Student: A tyrosine sits on a strand in the site we are looking at, on the addiction module toxin RelE from the Patescibacteria group.

The target's sequence: MNLSYTPQAVKQIQKLPQAEKKKVIRKLELLVTDPKVGKPLKGELEGLYSLRAWPYRIIYKIKSSTIIIYSVAHRQSAYRK

The starting minibinder: QEEEIEMIYAQYAQLFEDEDPEIRKAARRKFSRFKRALKSGRVSEKTLRRFLREAEEFHFNYLERRRNQ

Folding the sequences together gives this model.
Amino acid sequence: MNLSYTPQAVKQIQKLPQAEKKKVIRKLELLVTDPKVGKPLKGELEGLYSLRAWPYRIIYKIKSSTIIIYSVAHRQSAYRK
Amino acid sequence: QEEEIEMIYAQYAQLFEDEDPEIRKAARRKFSRFKRALKSGRVSEKTLRRFLREAEEFHFNYLERRRNQ
């Protein structure tokens, strides 16, 4: 499986402190080997997955041989700036 | 177009699991408006980019509105 990033996901990852970025990268590496490790979302969000990299959450989709990373954000919106 | 719609969905997926229940509630309301617009079948590229920006800036805009009222 290959990773692809939306422009927004790139910006979100680049803004992370180095230590948090390393945690997120480790979780992204896990996705390459186990794409379904995240929690599948339901209802209107069906087709998306949520993976925790505390205190951040990764929202992604699996499309063919590619994992598309849509968002990497803090669990509390007050810290997303 | 479909990619932009999915980016908007992903932003709301983050907001629906926010720890602040007021953020979750407000996000559900905003998402309902977006879904209604999609059902119209005539959402322009410009309108999709506006929805995406609103989703990305959701907490800032929400907190500013609360502070000013």

How do they meet?

Tutor: The binder's first helix lies across that tyrosine, Tyr70, and the target's Ile59 and Leu45. The following binder loop reaches target Arg57, Arg75, Gln76 and Ser77. All structures and binding effects here come from computation, not from experiment.

Student: What happens with the binder substitutions M7L, Q11L, A13Y and K35N?

Tutor: The mutant ranks far lower, with no reliable pose. It gives up side chains that hydrogen-bond to target Gln8 and pair with target Glu44, and tyrosine may crowd the spot where alanine meets target Leu45 and Ile59. These effects cannot be separated.

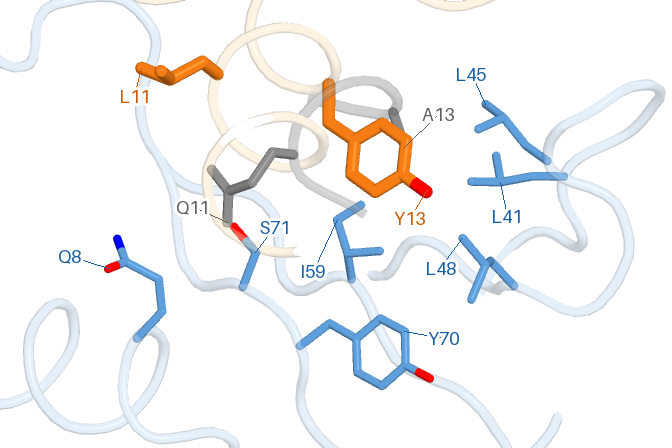
A13Y and Q11L near target Gln8, Leu45 and Ile59, with old side chains gray, new ones orange and target residues blue. Here and below, any dashes link polar atoms that lie close in one sampled model; the discussion ignores those that don't recur across predictions.

Student: And Y62I, in the third helix?

Tutor: Predicted binding is reduced, and the pose becomes uncertain. Binder Tyr62 has no lasting contact with the target, so the contacts don't explain this.

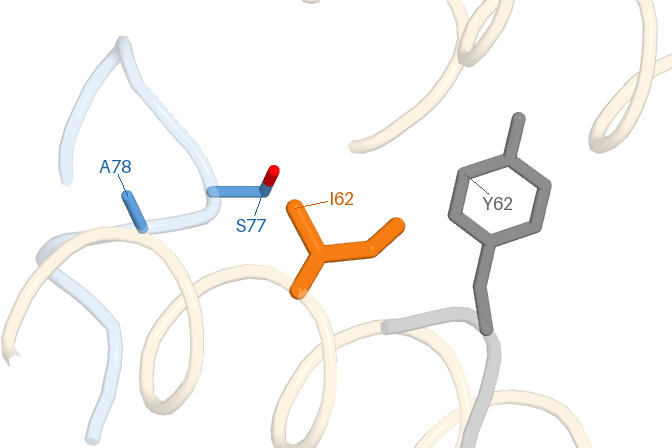
Y62I overlaid on the earlier pose, near target Ser77 and Ala78.

Student: What about E6I, M7E, D18Y and L52D together?

Tutor: They rank much lower, without a dependable pose. In the parent sequence, Glu6 forms a salt bridge with target Lys61, Met7 rests on target Thr6 and Tyr70, and Asp18 hydrogen-bonds to target Ser77, while Leu52 only grazes target Gln8. Several anchors are probably disturbed at once.

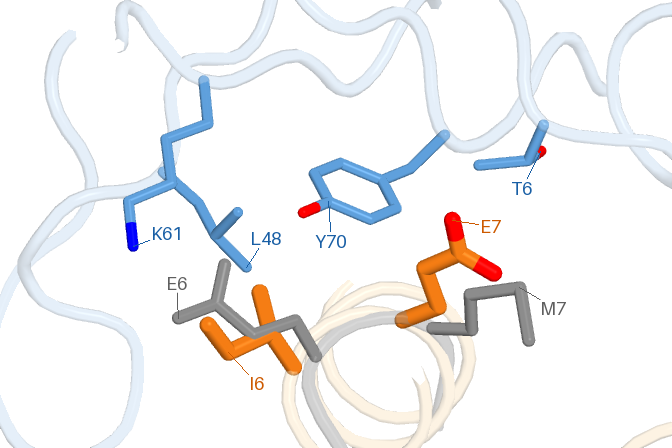
M7E and E6I overlaid on the earlier pose, beside target Thr6, Lys61 and Tyr70.

Student: How does L15Q fare?

Tutor: Predicted binding is sharply reduced, and no clear pose emerges. Binder Leu15 hardly reaches target Arg80, which explains little. Perhaps leucine supports the binder's own fold.

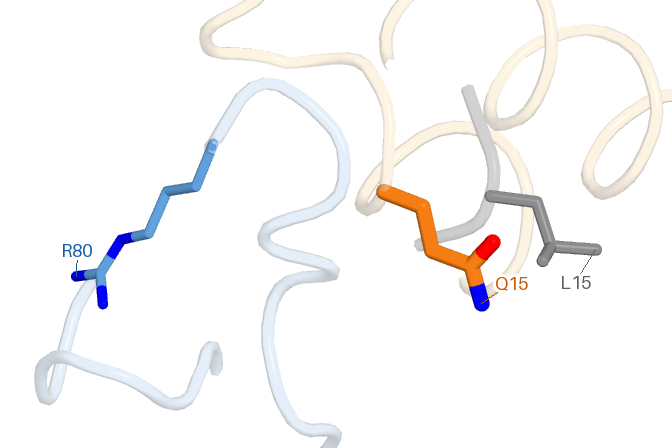
L15Q beside target Arg80.

Student: And A13W?

Tutor: It ranks far lower. Binder Ala13 fits against target Leu45 and Ile59, whereas the mutant cannot be placed reliably. As with the earlier tyrosine, a large ring probably lacks room.

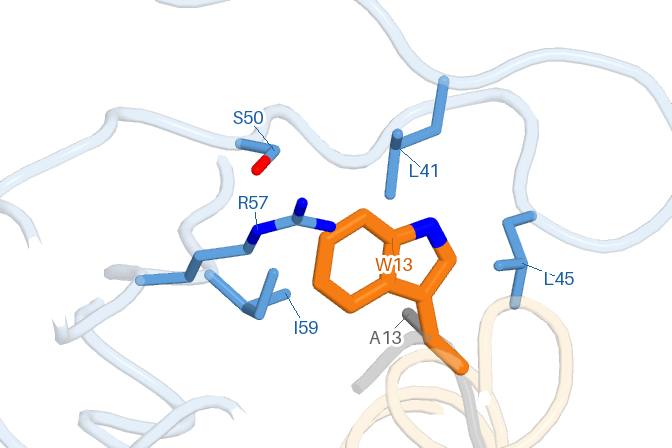
A13W with target Leu45, Arg57 and Ile59.

Student: What do Q14M and K35M do?

Tutor: They reduce predicted binding and leave the pose unresolved. Binder Gln14, in the first helix, hydrogen-bonds to target Ser71 and the backbone of Arg57. Binder Lys35, in the second, pairs with target Glu44. Methionine can reproduce neither role, so either loss could matter.

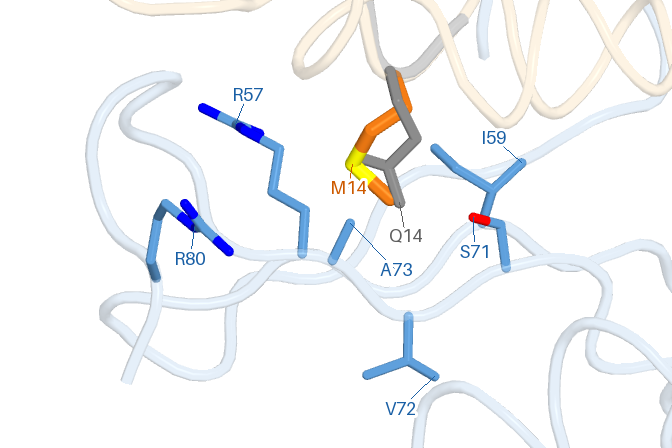
Q14M among target Arg57, Ile59, Ser71 and Ala73.

Student: Suppose we combine Q14I with H59N?

Tutor: That ranks much lower, with no settled pose. Isoleucine lacks glutamine's hydrogen-bonding amide, and asparagine may miss the bond from binder His59 to the backbone of target Ser77.

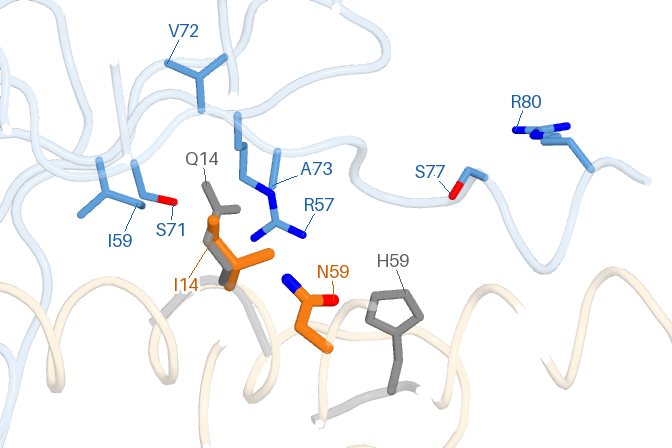
Q14I and H59N with target Arg57, Ser71 and Ser77.

Student: What about A10E?

Tutor: Predicted binding is greatly reduced. Binder Ala10 nestles against target Ile59 and Tyr70, but the mutant has no trustworthy pose. A longer, charged side chain probably suits this close, hydrophobic contact poorly.

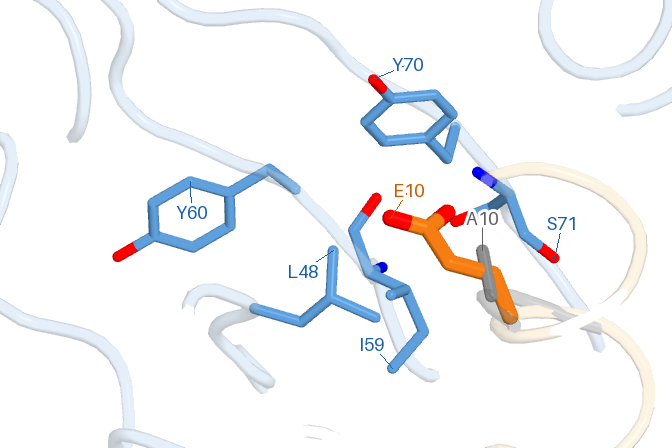
A10E overlaid on the earlier pose, by target Ile59 and Tyr70.

Student: And E6D, M7L, A10G and E56P?

Tutor: This mutant ranks far lower, and its placement is uncertain. Aspartate may fall short of target Lys61, glycine removes the methyl group facing target Ile59, and proline replaces a hydrogen-bond partner of target Gln8. Glycine and proline can also destabilize helices.

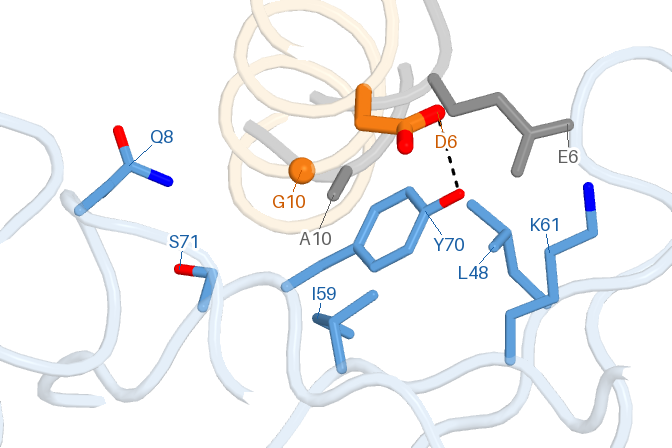
E6D and A10G near target Ile59, Lys61 and Tyr70.

Student: How about Q14V with I23A?

Tutor: Predicted binding is strongly reduced, with no convincing pose. Valine cannot make glutamine's side-chain hydrogen bonds. Binder Ile23 only brushes target Ser77, though shortening it could affect the fold.

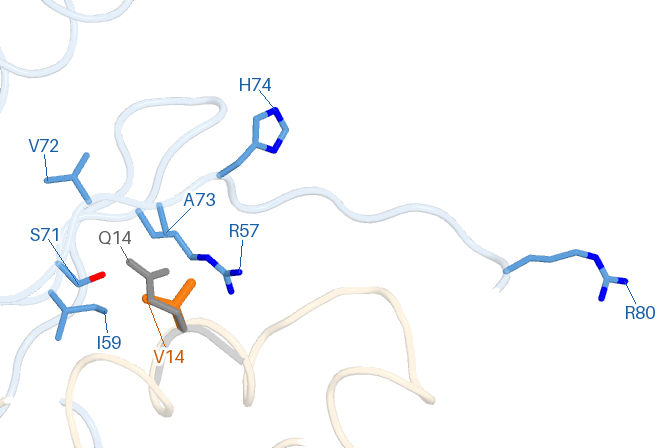
Q14V beside target Arg57, Ile59 and Ser71.

Student: What comes of Y9R and K35M?

Tutor: The pair ranks higher, and this mutant becomes the parent sequence. Binder Tyr9 only skims the target, whereas Arg9 hydrogen-bonds to the backbone of target Glu44 and Glu46 and lies against target Leu45 and Leu48. Arginine's long stem and hydrogen-donating tip plausibly suit that loop, despite the like charge of target Lys61 nearby. Meanwhile, binder Met35 gives up the salt bridge to target Glu44, and binder Glu6 loses its hydrogen bond to target Tyr70. Neither substitution is tested alone.

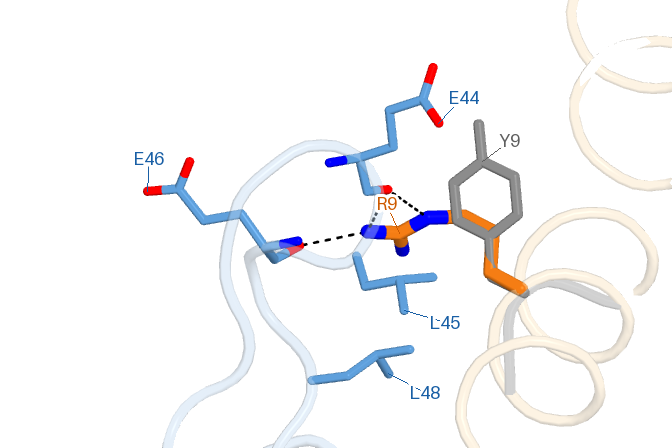
Y9R with target Glu44, Leu45, Glu46 and Leu48.

Student: On that parent sequence, what does Q14W do?

Tutor: It ranks far lower and has no reliable pose. Tryptophan is probably too bulky for glutamine's place against target Ile59, Ser71 and Ala73.

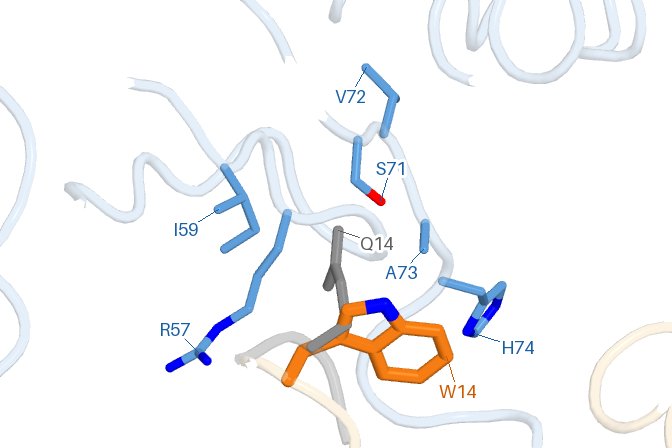
Q14W among target Ile59, Ser71 and Ala73.

Student: And Q14L?

Tutor: Predicted binding is reduced. Leucine still fits against target Arg57, Ile59, Ser71 and Ala73, but without the hydrogen bonds. Binder Glu19 also loses its salt bridge to target Arg75, and binder His59 its bond to target Ser77. Filling this space is apparently not enough.

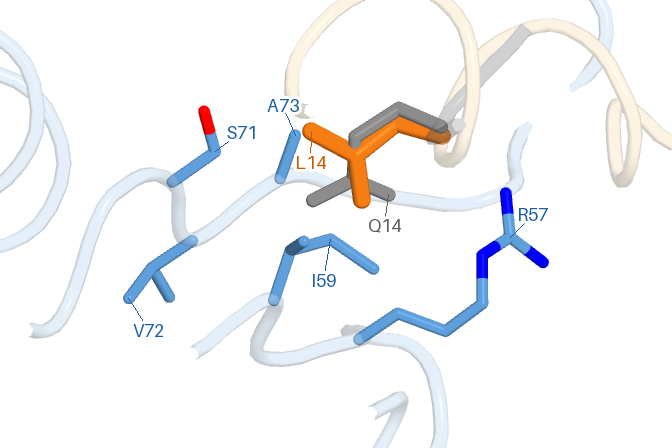
Q14L with target Arg57, Ile59, Ser71 and Ala73.

Student: What about Q11R, A26E, F31L and F60R?

Tutor: Predicted binding is improved, and all four join the parent sequence. Binder Arg11 keeps glutamine's hydrogen bond to target Gln8, and binder Leu31 meets target Leu45 where phenylalanine meets Glu44. Binder positions 26 and 60 make no steady contact before or after. Elsewhere, binder Glu2 gains a salt bridge to target Lys63, and binder Met7 shifts from target Tyr70 to Gln8. No single substitution can take the credit.

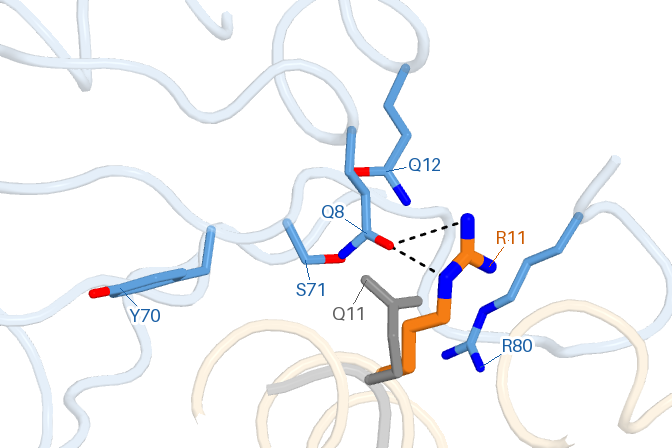
Q11R near target Gln8 and Gln12.

Student: How do E6F, Q14W, L15T and S32R fare?

Tutor: They rank much lower, with the pose in doubt. Q14W is already unfavorable alone, but replacing binder Glu6 and Ser32, partners of target Lys61 and Glu44, may add to the cost. Binder Leu15 makes only marginal contact.

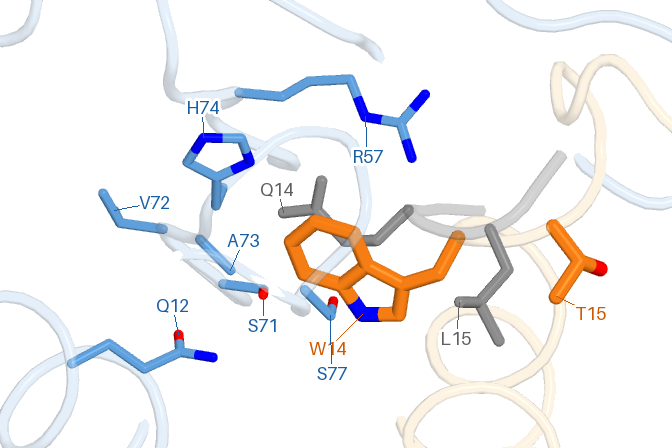
Q14W and L15T near target Arg57, Ser71 and Ser77.

Student: And E19Q with S32K?

Tutor: Predicted binding is greatly reduced. Binder Glu19 pairs with target Arg75 and hydrogen-bonds to target Gln76, while neutral Gln19 holds neither. Binder Lys32 trades serine's hydrogen bond to target Glu44 for a salt bridge. The lost loop contacts are a plausible cause, though not an isolated one.

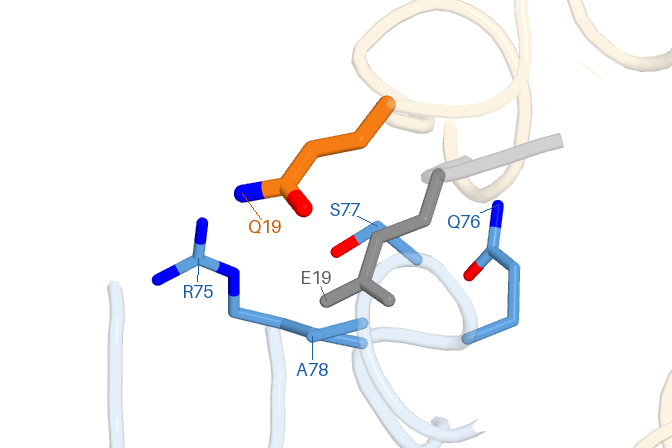
E19Q beside target Arg75 and Gln76.

Student: What does E6N do?

Tutor: It ranks higher and is kept. Binder Glu6 forms a salt bridge with target Lys61, whereas Asn6 hydrogen-bonds to target Tyr70 and still rests against it. Binder Arg9 also no longer sits close to target Lys61. The new bond and eased repulsion may outweigh the lost charge pair.

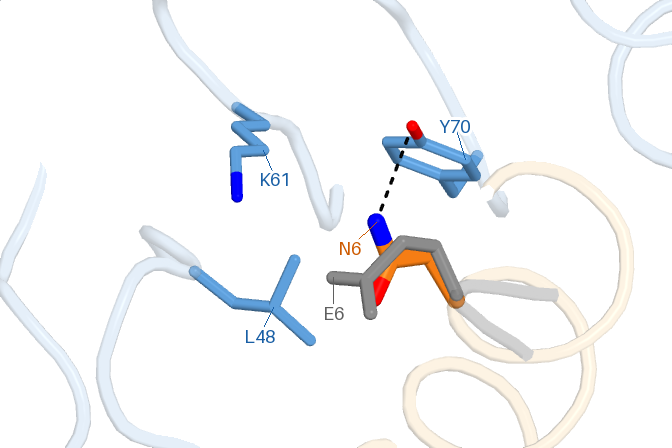
E6N with target Leu48, Lys61 and Tyr70.

Student: Which design comes out best overall?

Tutor: The one carrying E6N, Y9R, Q11R, A26E, F31L, K35M and F60R. It ranks far higher than the start, and its interface is predicted with confidence.

Its sequence: QEEEINMIRARYAQLFEDEDPEIRKEARRKLSRFMRALKSGRVSEKTLRRFLREAEEFHRNYLERRRNQ

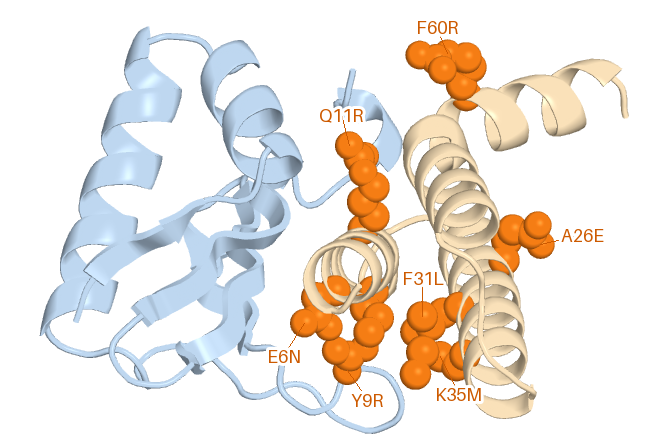
The whole final complex, with the target pale blue, the binder pale orange and side chains that differ from the start as orange spheres.

Student: So what does this target want from a binder?

Tutor: The predictions favor a helix with small side chains, Ala10 and Ala13, against target Ile59, Tyr70 and Leu45. They favor glutamine at binder position 14, bonding to target Ser71 and the Arg57 backbone, and asparagine at position 6, bonding to target Tyr70. The best design also has Arg9 reaching the backbone around target Glu44, Arg11 bonding to target Gln8, and an acidic loop, Glu17 to Glu19, meeting target Arg52, Arg57, Arg75 and Ser77. On the binder, the predictions argue against charge at position 10, large rings at 13 and hydrophobic replacements at 14, and probably against neutralizing Glu19. They also favor keeping Leu15 and Tyr62, although these make little or no contact with the target.